# A nanobody on the helical face of CutA1

The nanobody covers a patch of CutA1 formed by two helices and an adjoining loop, where a phenylalanine lies among acidic, basic and small polar side chains. All structures and changes in binding described here come from a computer's assessment of predicted interfaces, and none is measured.

Target sequence: MSVVVVFITAPKGKGEEIAGKIIESRLAACANVISGVKSVYWWKGKVERDEEDLIVLKTVEERLDELIEFVKRVHPYEVPEVIAVKVVKGLQEYLVWVENEVREA

Starting nanobody: QVQLQESGGGLVQAGGSLRLSCAASGNILRLRPMGWYRQAPGKEREFVAAIYGRSVTVYADSVKGRFTISRDNAKNTVYLQMNSLKPEDTAVYYCASGAGKYWGQGTQVTVSS

This is the structural model for those sequences.
Amino acid sequence: MSVVVVFITAPKGKGEEIAGKIIESRLAACANVISGVKSVYWWKGKVERDEEDLIVLKTVEERLDELIEFVKRVHPYEVPEVIAVKVVKGLQEYLVWVENEVREA
Amino acid sequence: QVQLQESGGGLVQAGGSLRLSCAASGNILRLRPMGWYRQAPGKEREFVAAIYGRSVTVYADSVKGRFTISRDNAKNTVYLQMNSLKPEDTAVYYCASGAGKYWGQGTQVTVSS
């Protein structure tokens, strides 16, 4: 099983645009875009708070390097959050669909 | 084993055009991202253009509007149409795939003033 979930944060209001580019490039099969995400993080020795969009992708391990490269090129942040976790188990028909969409053109 | 072979380089006058080709062979996934990079003497290799999937393209700012990347999936070939060439475009142009995992040997483009 090679399906992964990828999390990408984006500037408020930019999540859908970035997600659309990723899907059109066939680097992921599906994207969910969540607005109104509250981010709390360390920045230059202080805790900062911000509102962002969260993109949740479903893709395969074989596409991860290419996906990260693409995100670095199109993402407004210089160092965007792009992190992946492996899917341990899921509805098999859905997992097969994910694999097919990113390996087929 | 993925092999990439560039062609189409040469000498051209400023303002002219060239079309580069990159044929891919071997064990390559369909619609794997393909791209072009270039390296001028004494400079680092720099990104020029890439195509993702069938038609999603990204260009370096220095070539946007002048260069067009495209692909022919039936021939497993990627093209770089270079218009309005400038002396600054003089470089060895390399085809790349798989986020830089596979590279061709390069083709020289020289733009004279």

Residues are numbered sequentially along each chain, without an antibody numbering scheme. At the outset, nanobody CDR1 meets target E66, CDR2 lies across target E24, S25, L27, E69, F70 and R73, and CDR3 touches target D65 and E69. Framework residues Y37 and F47 contact target R73. Every change is made in the nanobody, and each design is built on and compared with the best so far, the incumbent.

## The three loops on the helices

P33N/R54W replaces a CDR1 proline that rests on target E66 and a CDR2 arginine with no steady contact. Predicted affinity decreases, and the design has no reliable placement on the target. Losing proline's rigidity or adding tryptophan's bulk could be responsible.

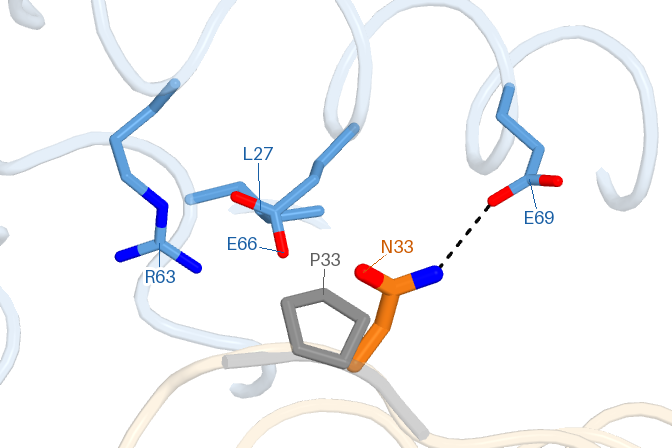
P33N near target L27, R63, E66 and E69, with the old side chain gray, the new one orange and target residues blue. Throughout, dashed lines are the polar contacts of just the one model drawn; only those that persist from model to model count as bonds in the text.

Y52D/R54M alters the same arginine and a CDR2 tyrosine that lies against target S25, L27 and F70 while hydrogen-bonding to E69 and R73. The pair is predicted to be very damaging, and the binding geometry becomes uncertain. Aspartate probably cannot replace the ring's surface or reach, although methionine may contribute to the loss.

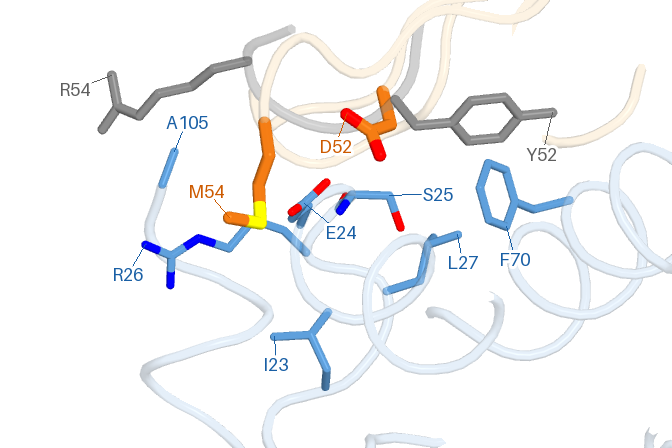
Y52D/R54M, overlaid on the earlier pose, near target S25, L27 and F70.

A99R lengthens the CDR3 alanine that sits against target D65 and E69. The modelled interaction gets much weaker, with no dependable pose. Arginine would complement these acids in charge, so the likely obstacle is lack of room.

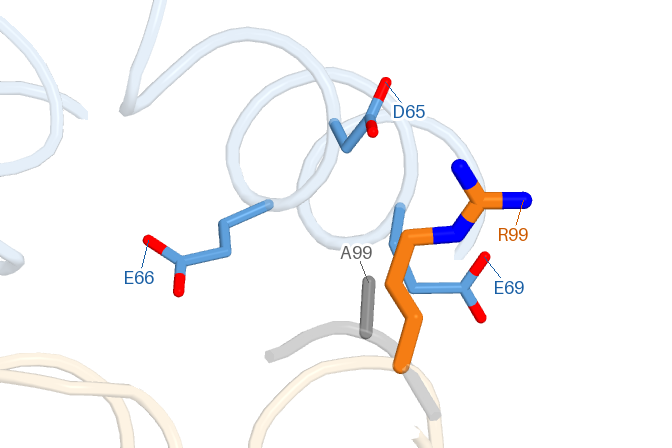
A99R beside target D65, E66 and E69.

Y52K changes only the tyrosine spanning target S25, F70, E69 and R73. This design comes out far behind in the prediction and cannot be positioned with confidence. Lysine has length, but its flexible, charged chain is presumably a poor substitute for a flat ring beside a phenylalanine.

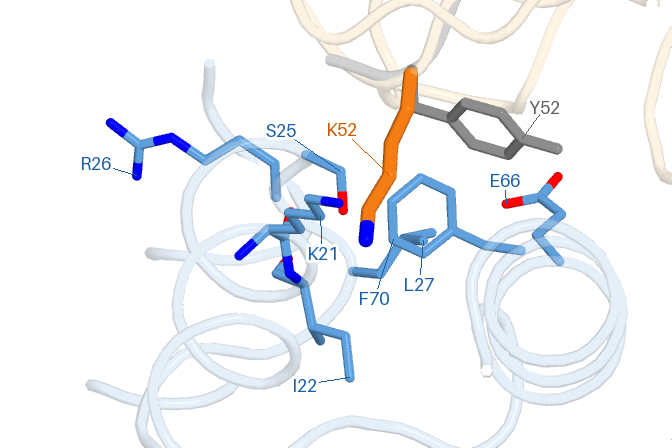
Y52K, overlaid on the earlier pose, near target S25, L27, E66 and F70.

L31V/A99T puts branched side chains in place of a CDR1 leucine that grazes target R63 and the alanine against D65 and E69. The combination is predicted to be harmful, and its pose is unresolved. Branching next to the backbone may crowd either site.

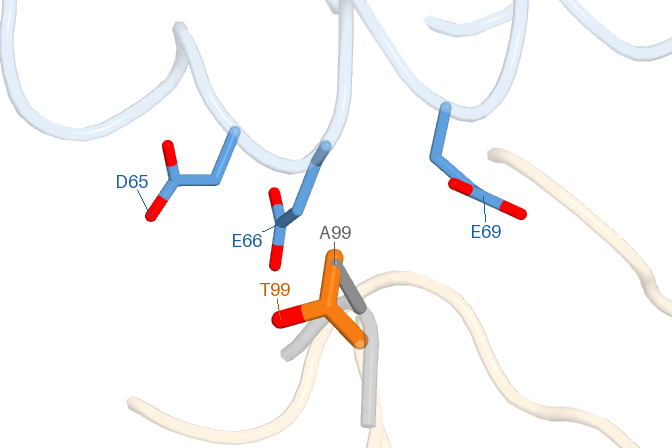
A99T beside target D65, E66 and E69.

A99S adds just a hydroxyl to the alanine facing target D65 and E69. Predicted affinity falls, though less than with arginine, and the placement is again unreliable. The site seems to prefer a side chain that is both small and nonpolar.

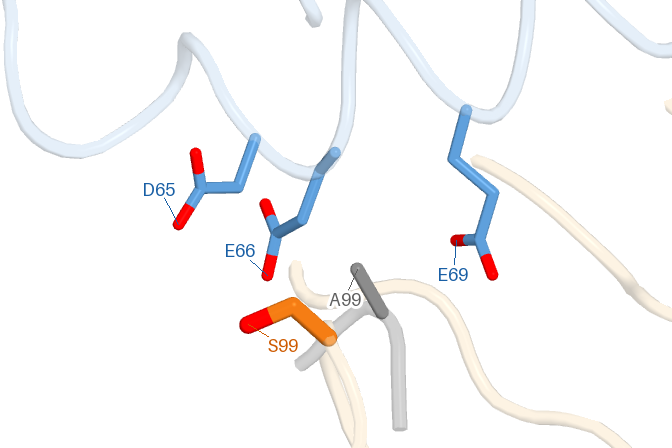
A99S beside target D65, E66 and E69.

G53A adds a methyl group to the CDR2 glycine whose backbone hydrogen-bonds to that of target S25. The modelled interaction weakens, leaving no trustworthy pose. Glycine may permit a backbone shape or close approach that a side chain obstructs.

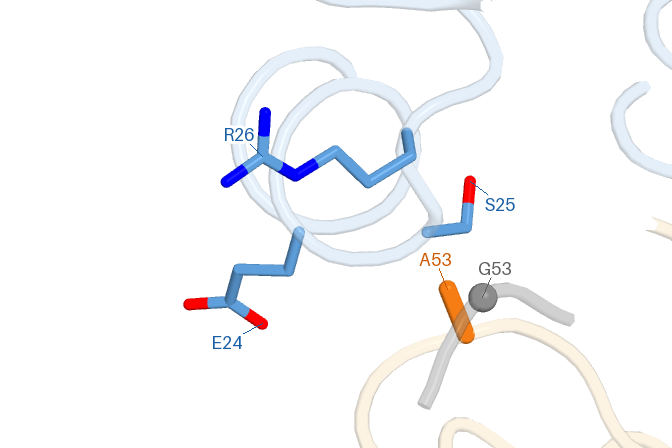
G53A next to target E24, S25 and R26.

Y52W enlarges the ring that lies on target F70 and bonds to E69 and R73. It is predicted to be highly damaging, and no clear binding mode emerges. Aromatic character alone appears insufficient, since tryptophan has a different shape and lacks tyrosine's hydroxyl.

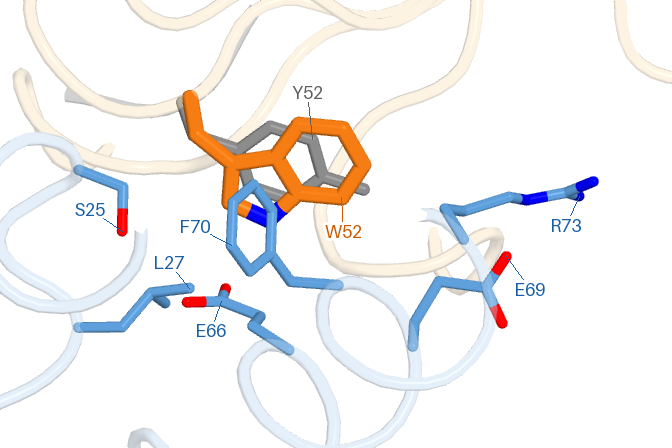
Y52W among target S25, L27, E66, E69, F70 and R73.

## CDR1 and the neighboring tyrosine

I28D/P33A changes a CDR1 isoleucine with no steady contact and the proline on target E66. The pair is predicted to be advantageous and becomes the incumbent. D28 finds no regular partner, while A33 keeps the contact with E66 and adds a backbone hydrogen bond to it. Nanobody L31 now touches target E104, and nanobody R32 bonds to the backbone of target E62, though it also approaches the like-charged R63. Nanobody Y52 loses contact with target L27.

Alanine has the backbone NH that proline lacks, which plausibly explains the new bond. Asparagine offers one too, yet the earlier design containing it lost ground, so side-chain size or the accompanying changes probably matter. Neither I28D nor P33A can be credited alone.

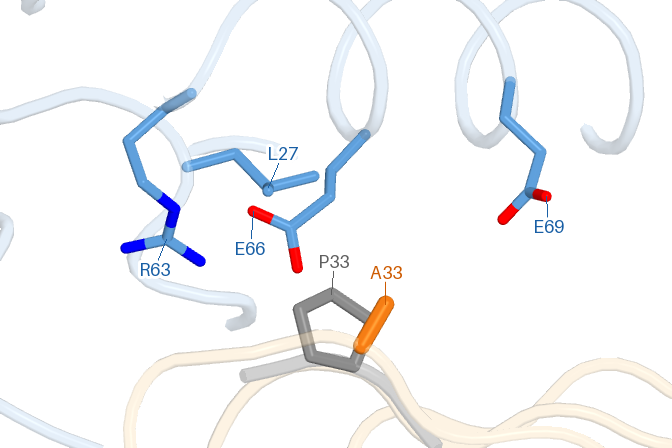
P33A near target L27, R63, E66 and E69.

Y52R/R54L replaces the tyrosine on target S25 and F70, along with an arginine that touches target A105 in this incumbent. Predicted affinity drops sharply, and the pose is uncertain. The earlier losses at position 52 make the missing tyrosine the likelier cause.

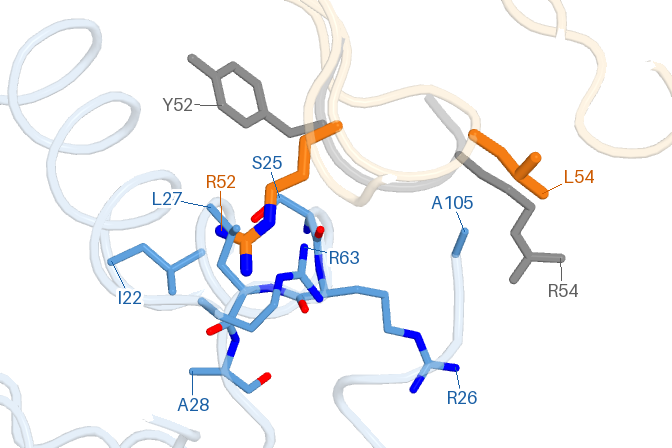
Y52R/R54L, overlaid on the earlier pose, near target S25, R26, L27 and A105.

L31I/Y52L alters that tyrosine and the leucine that now lies on target E104 and A105, with a backbone hydrogen bond to R63. The design falls far behind in the prediction, without a settled placement. Leucine at 52 is hydrophobic but cannot supply the side-chain hydrogen bonds to target E69 and R73, and isoleucine at 31 may add to the cost.

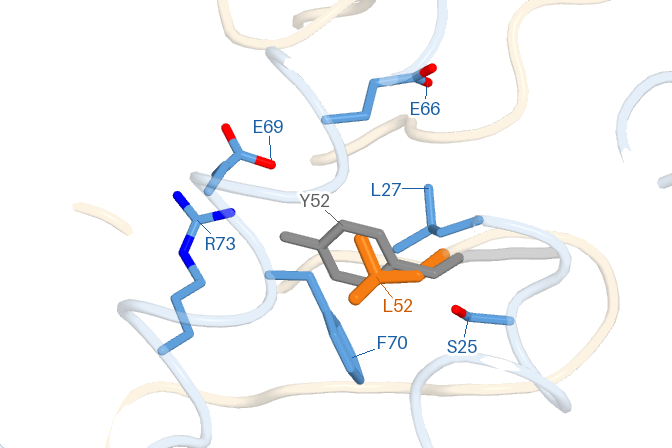
Y52L, overlaid on the earlier pose, near target S25, E69, F70 and R73.

Y52D/G53S changes adjacent CDR2 residues, the tyrosine on target F70 and the glycine bonded to target S25. The modelled interaction is much weaker and its geometry doubtful. Each position has already resisted a single substitution, so both changes may contribute.

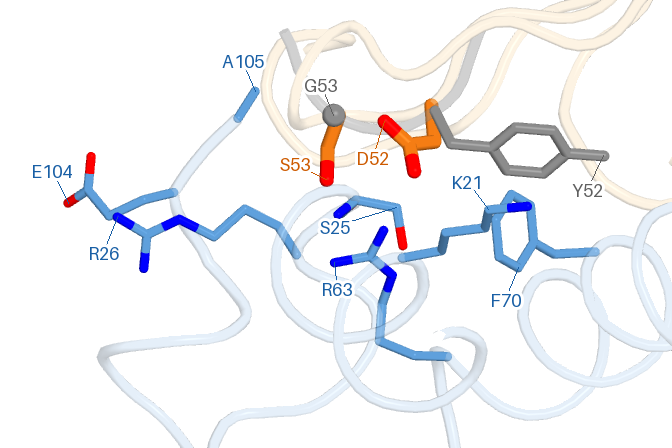
Y52D/G53S, overlaid on the earlier pose, near target S25, R26 and F70.

R30G/L31H removes a CDR1 arginine with no steady contact and replaces the leucine touching target R63, E104 and A105. Predicted affinity increases, and this design takes over as incumbent, retaining I28D/P33A. G30 brushes target E104 and A105. H31 rests against target R26, keeps the backbone bond to R63 and forms a backbone-to-backbone hydrogen bond with E104. Nanobody R32 gains contact with target E104, giving up its salt bridge to E66, its bond to E62 and its unfavorable closeness to R63.

Glycine may let the loop settle against the target's C-terminal tail while histidine supplies a flat, polar surface, but this design cannot separate the two effects.

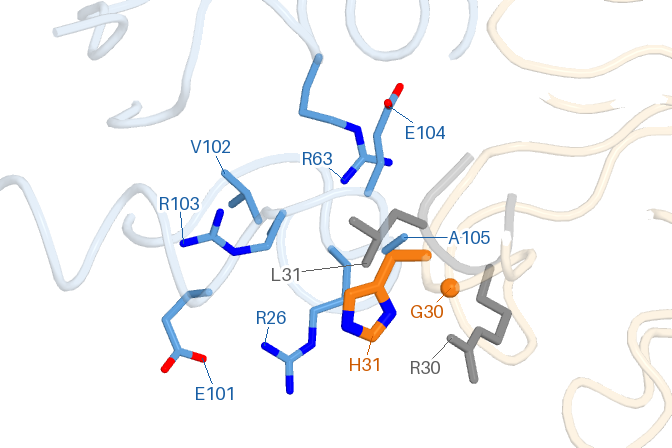
R30G/L31H near target R26, R63, E104 and A105.

## The flank of CDR2

V56L extends a CDR2 valine nestled against target E24, S25 and F70. The change is predicted to be very harmful. Leucine still touches E24 and F70 but trades S25 for K21. Its longer side chain may fit this shallow site less well, although that exchange hardly explains so large a loss.

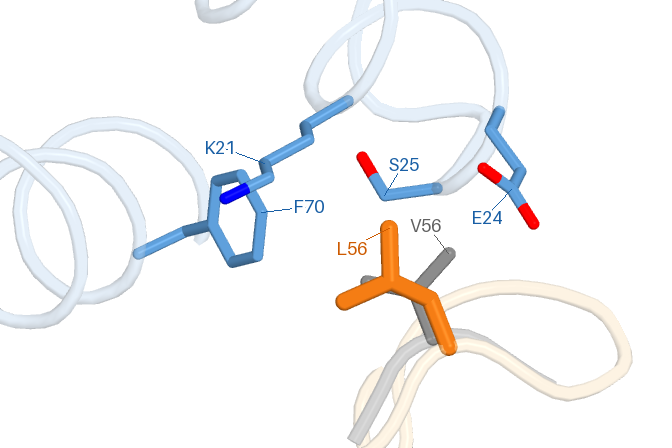
V56L against target K21, E24, S25 and F70.

R54Q neutralizes the CDR2 arginine, which has no steady target contact in this incumbent. The design comes out ahead in the prediction, so Q54 joins the changes carried forward. Glutamine makes no steady contact either, leaving the gain unexplained by the interface. The earlier tryptophan, methionine and leucine at this position all came with other changes, so their own effects remain unknown.

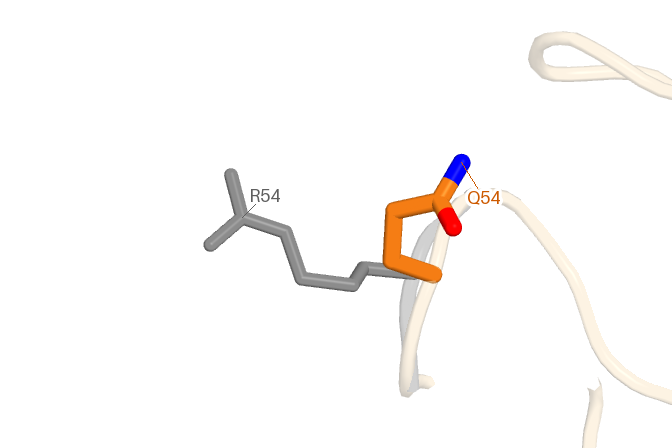
R54Q, with no target residue close enough to be drawn.

G30F/V58D replaces the glycine skimming target E104 and A105 and a CDR2 valine lying on target F70 and R73. Predicted affinity decreases steeply, and no credible pose is found. Aspartate could in principle pair with R73, but it would put charge against the F70 ring, while phenylalanine at 30 may crowd the tail. Either could account for the result.

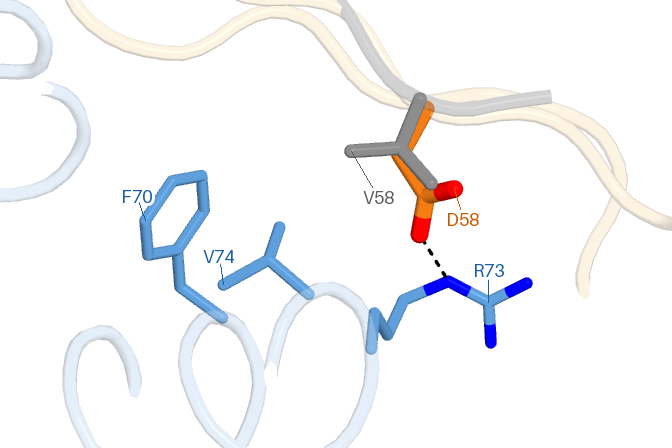
V58D near target F70, R73 and V74.

## CDR1 at the target's tail

G30S gives a small side chain to the glycine beside target E104 and A105. The modelled interaction gets markedly weaker. S30 has no steady contact, and nanobody H31 loses both its contact with target R26 and its backbone bond to E104. Nanobody R32 leaves target E104, regains the E66 salt bridge and again lies near R63. This reversal suggests that the loop's arrangement against the tail depends on glycine.

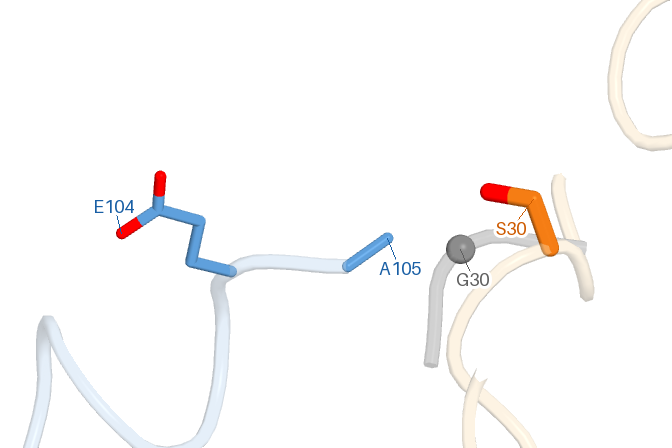
G30S beside target E104 and A105.

H31L/A99F restores leucine in place of the histidine contacting target R26, R63 and E104, and enlarges the alanine now touching target D65, E66 and E69. The pair is predicted to be severely damaging, with no reliable placement. Phenylalanine probably crowds position 99, so this design does not establish how much histidine itself contributes.

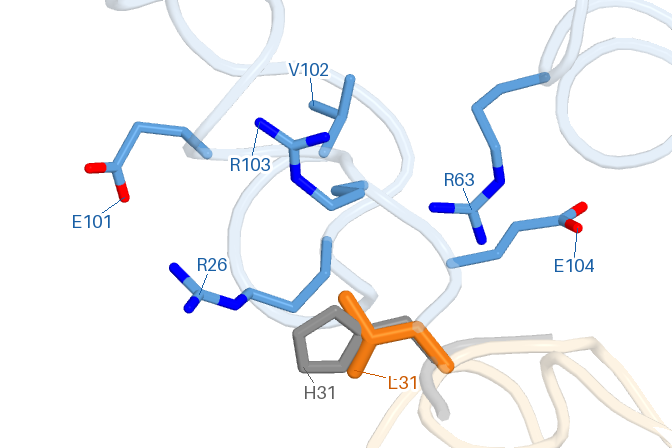
H31L near target R26, R63 and E104.

## The assembled interface

The best design carries I28D/R30G/L31H/P33A/R54Q. It comes out far ahead of the starting nanobody in the prediction, and its interface is modelled with confidence. Nanobody R32 forms a salt bridge with target E104, and Y37 hydrogen-bonds to target E69 and R73.

Final nanobody: QVQLQESGGGLVQAGGSLRLSCAASGNDLGHRAMGWYRQAPGKEREFVAAIYGQSVTVYADSVKGRFTISRDNAKNTVYLQMNSLKPEDTAVYYCASGAGKYWGQGTQVTVSS

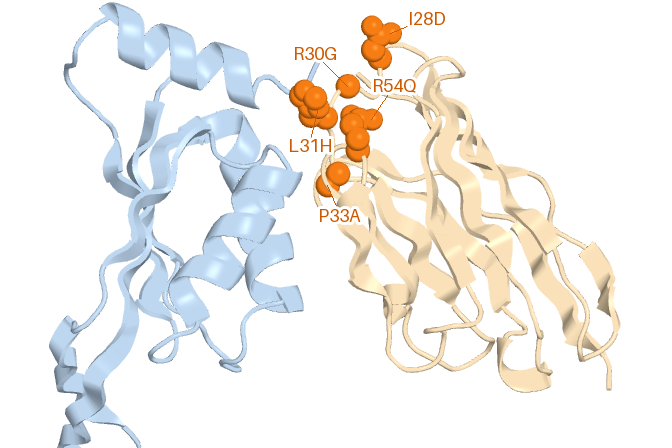
The whole complex, with the target pale blue, the nanobody pale orange and side chains that differ from the start as orange spheres.

On the helices, the predictions favor a closely fitted core. Nanobody position 52 calls for tyrosine, with its ring on target S25 and F70 and hydrogen bonds to E69 and R73. Glycine suits 53, compact valines suit 56 and 58, and alanine suits 99 despite its acidic surroundings. Framework Y37 and F47 support the contact with target R73, though neither was varied.

In CDR1, the predictions favor glycine at 30 together with histidine at 31 and alanine at 33, an arrangement that makes backbone hydrogen bonds to target R63, E66 and E104. Glutamine is preferred to arginine at 54, while the value of aspartate at 28 is unresolved. They argue against replacing Y52, adding side chains at 30 or 53, enlarging 56 or 99, and choosing a charged residue merely because an opposite charge lies nearby.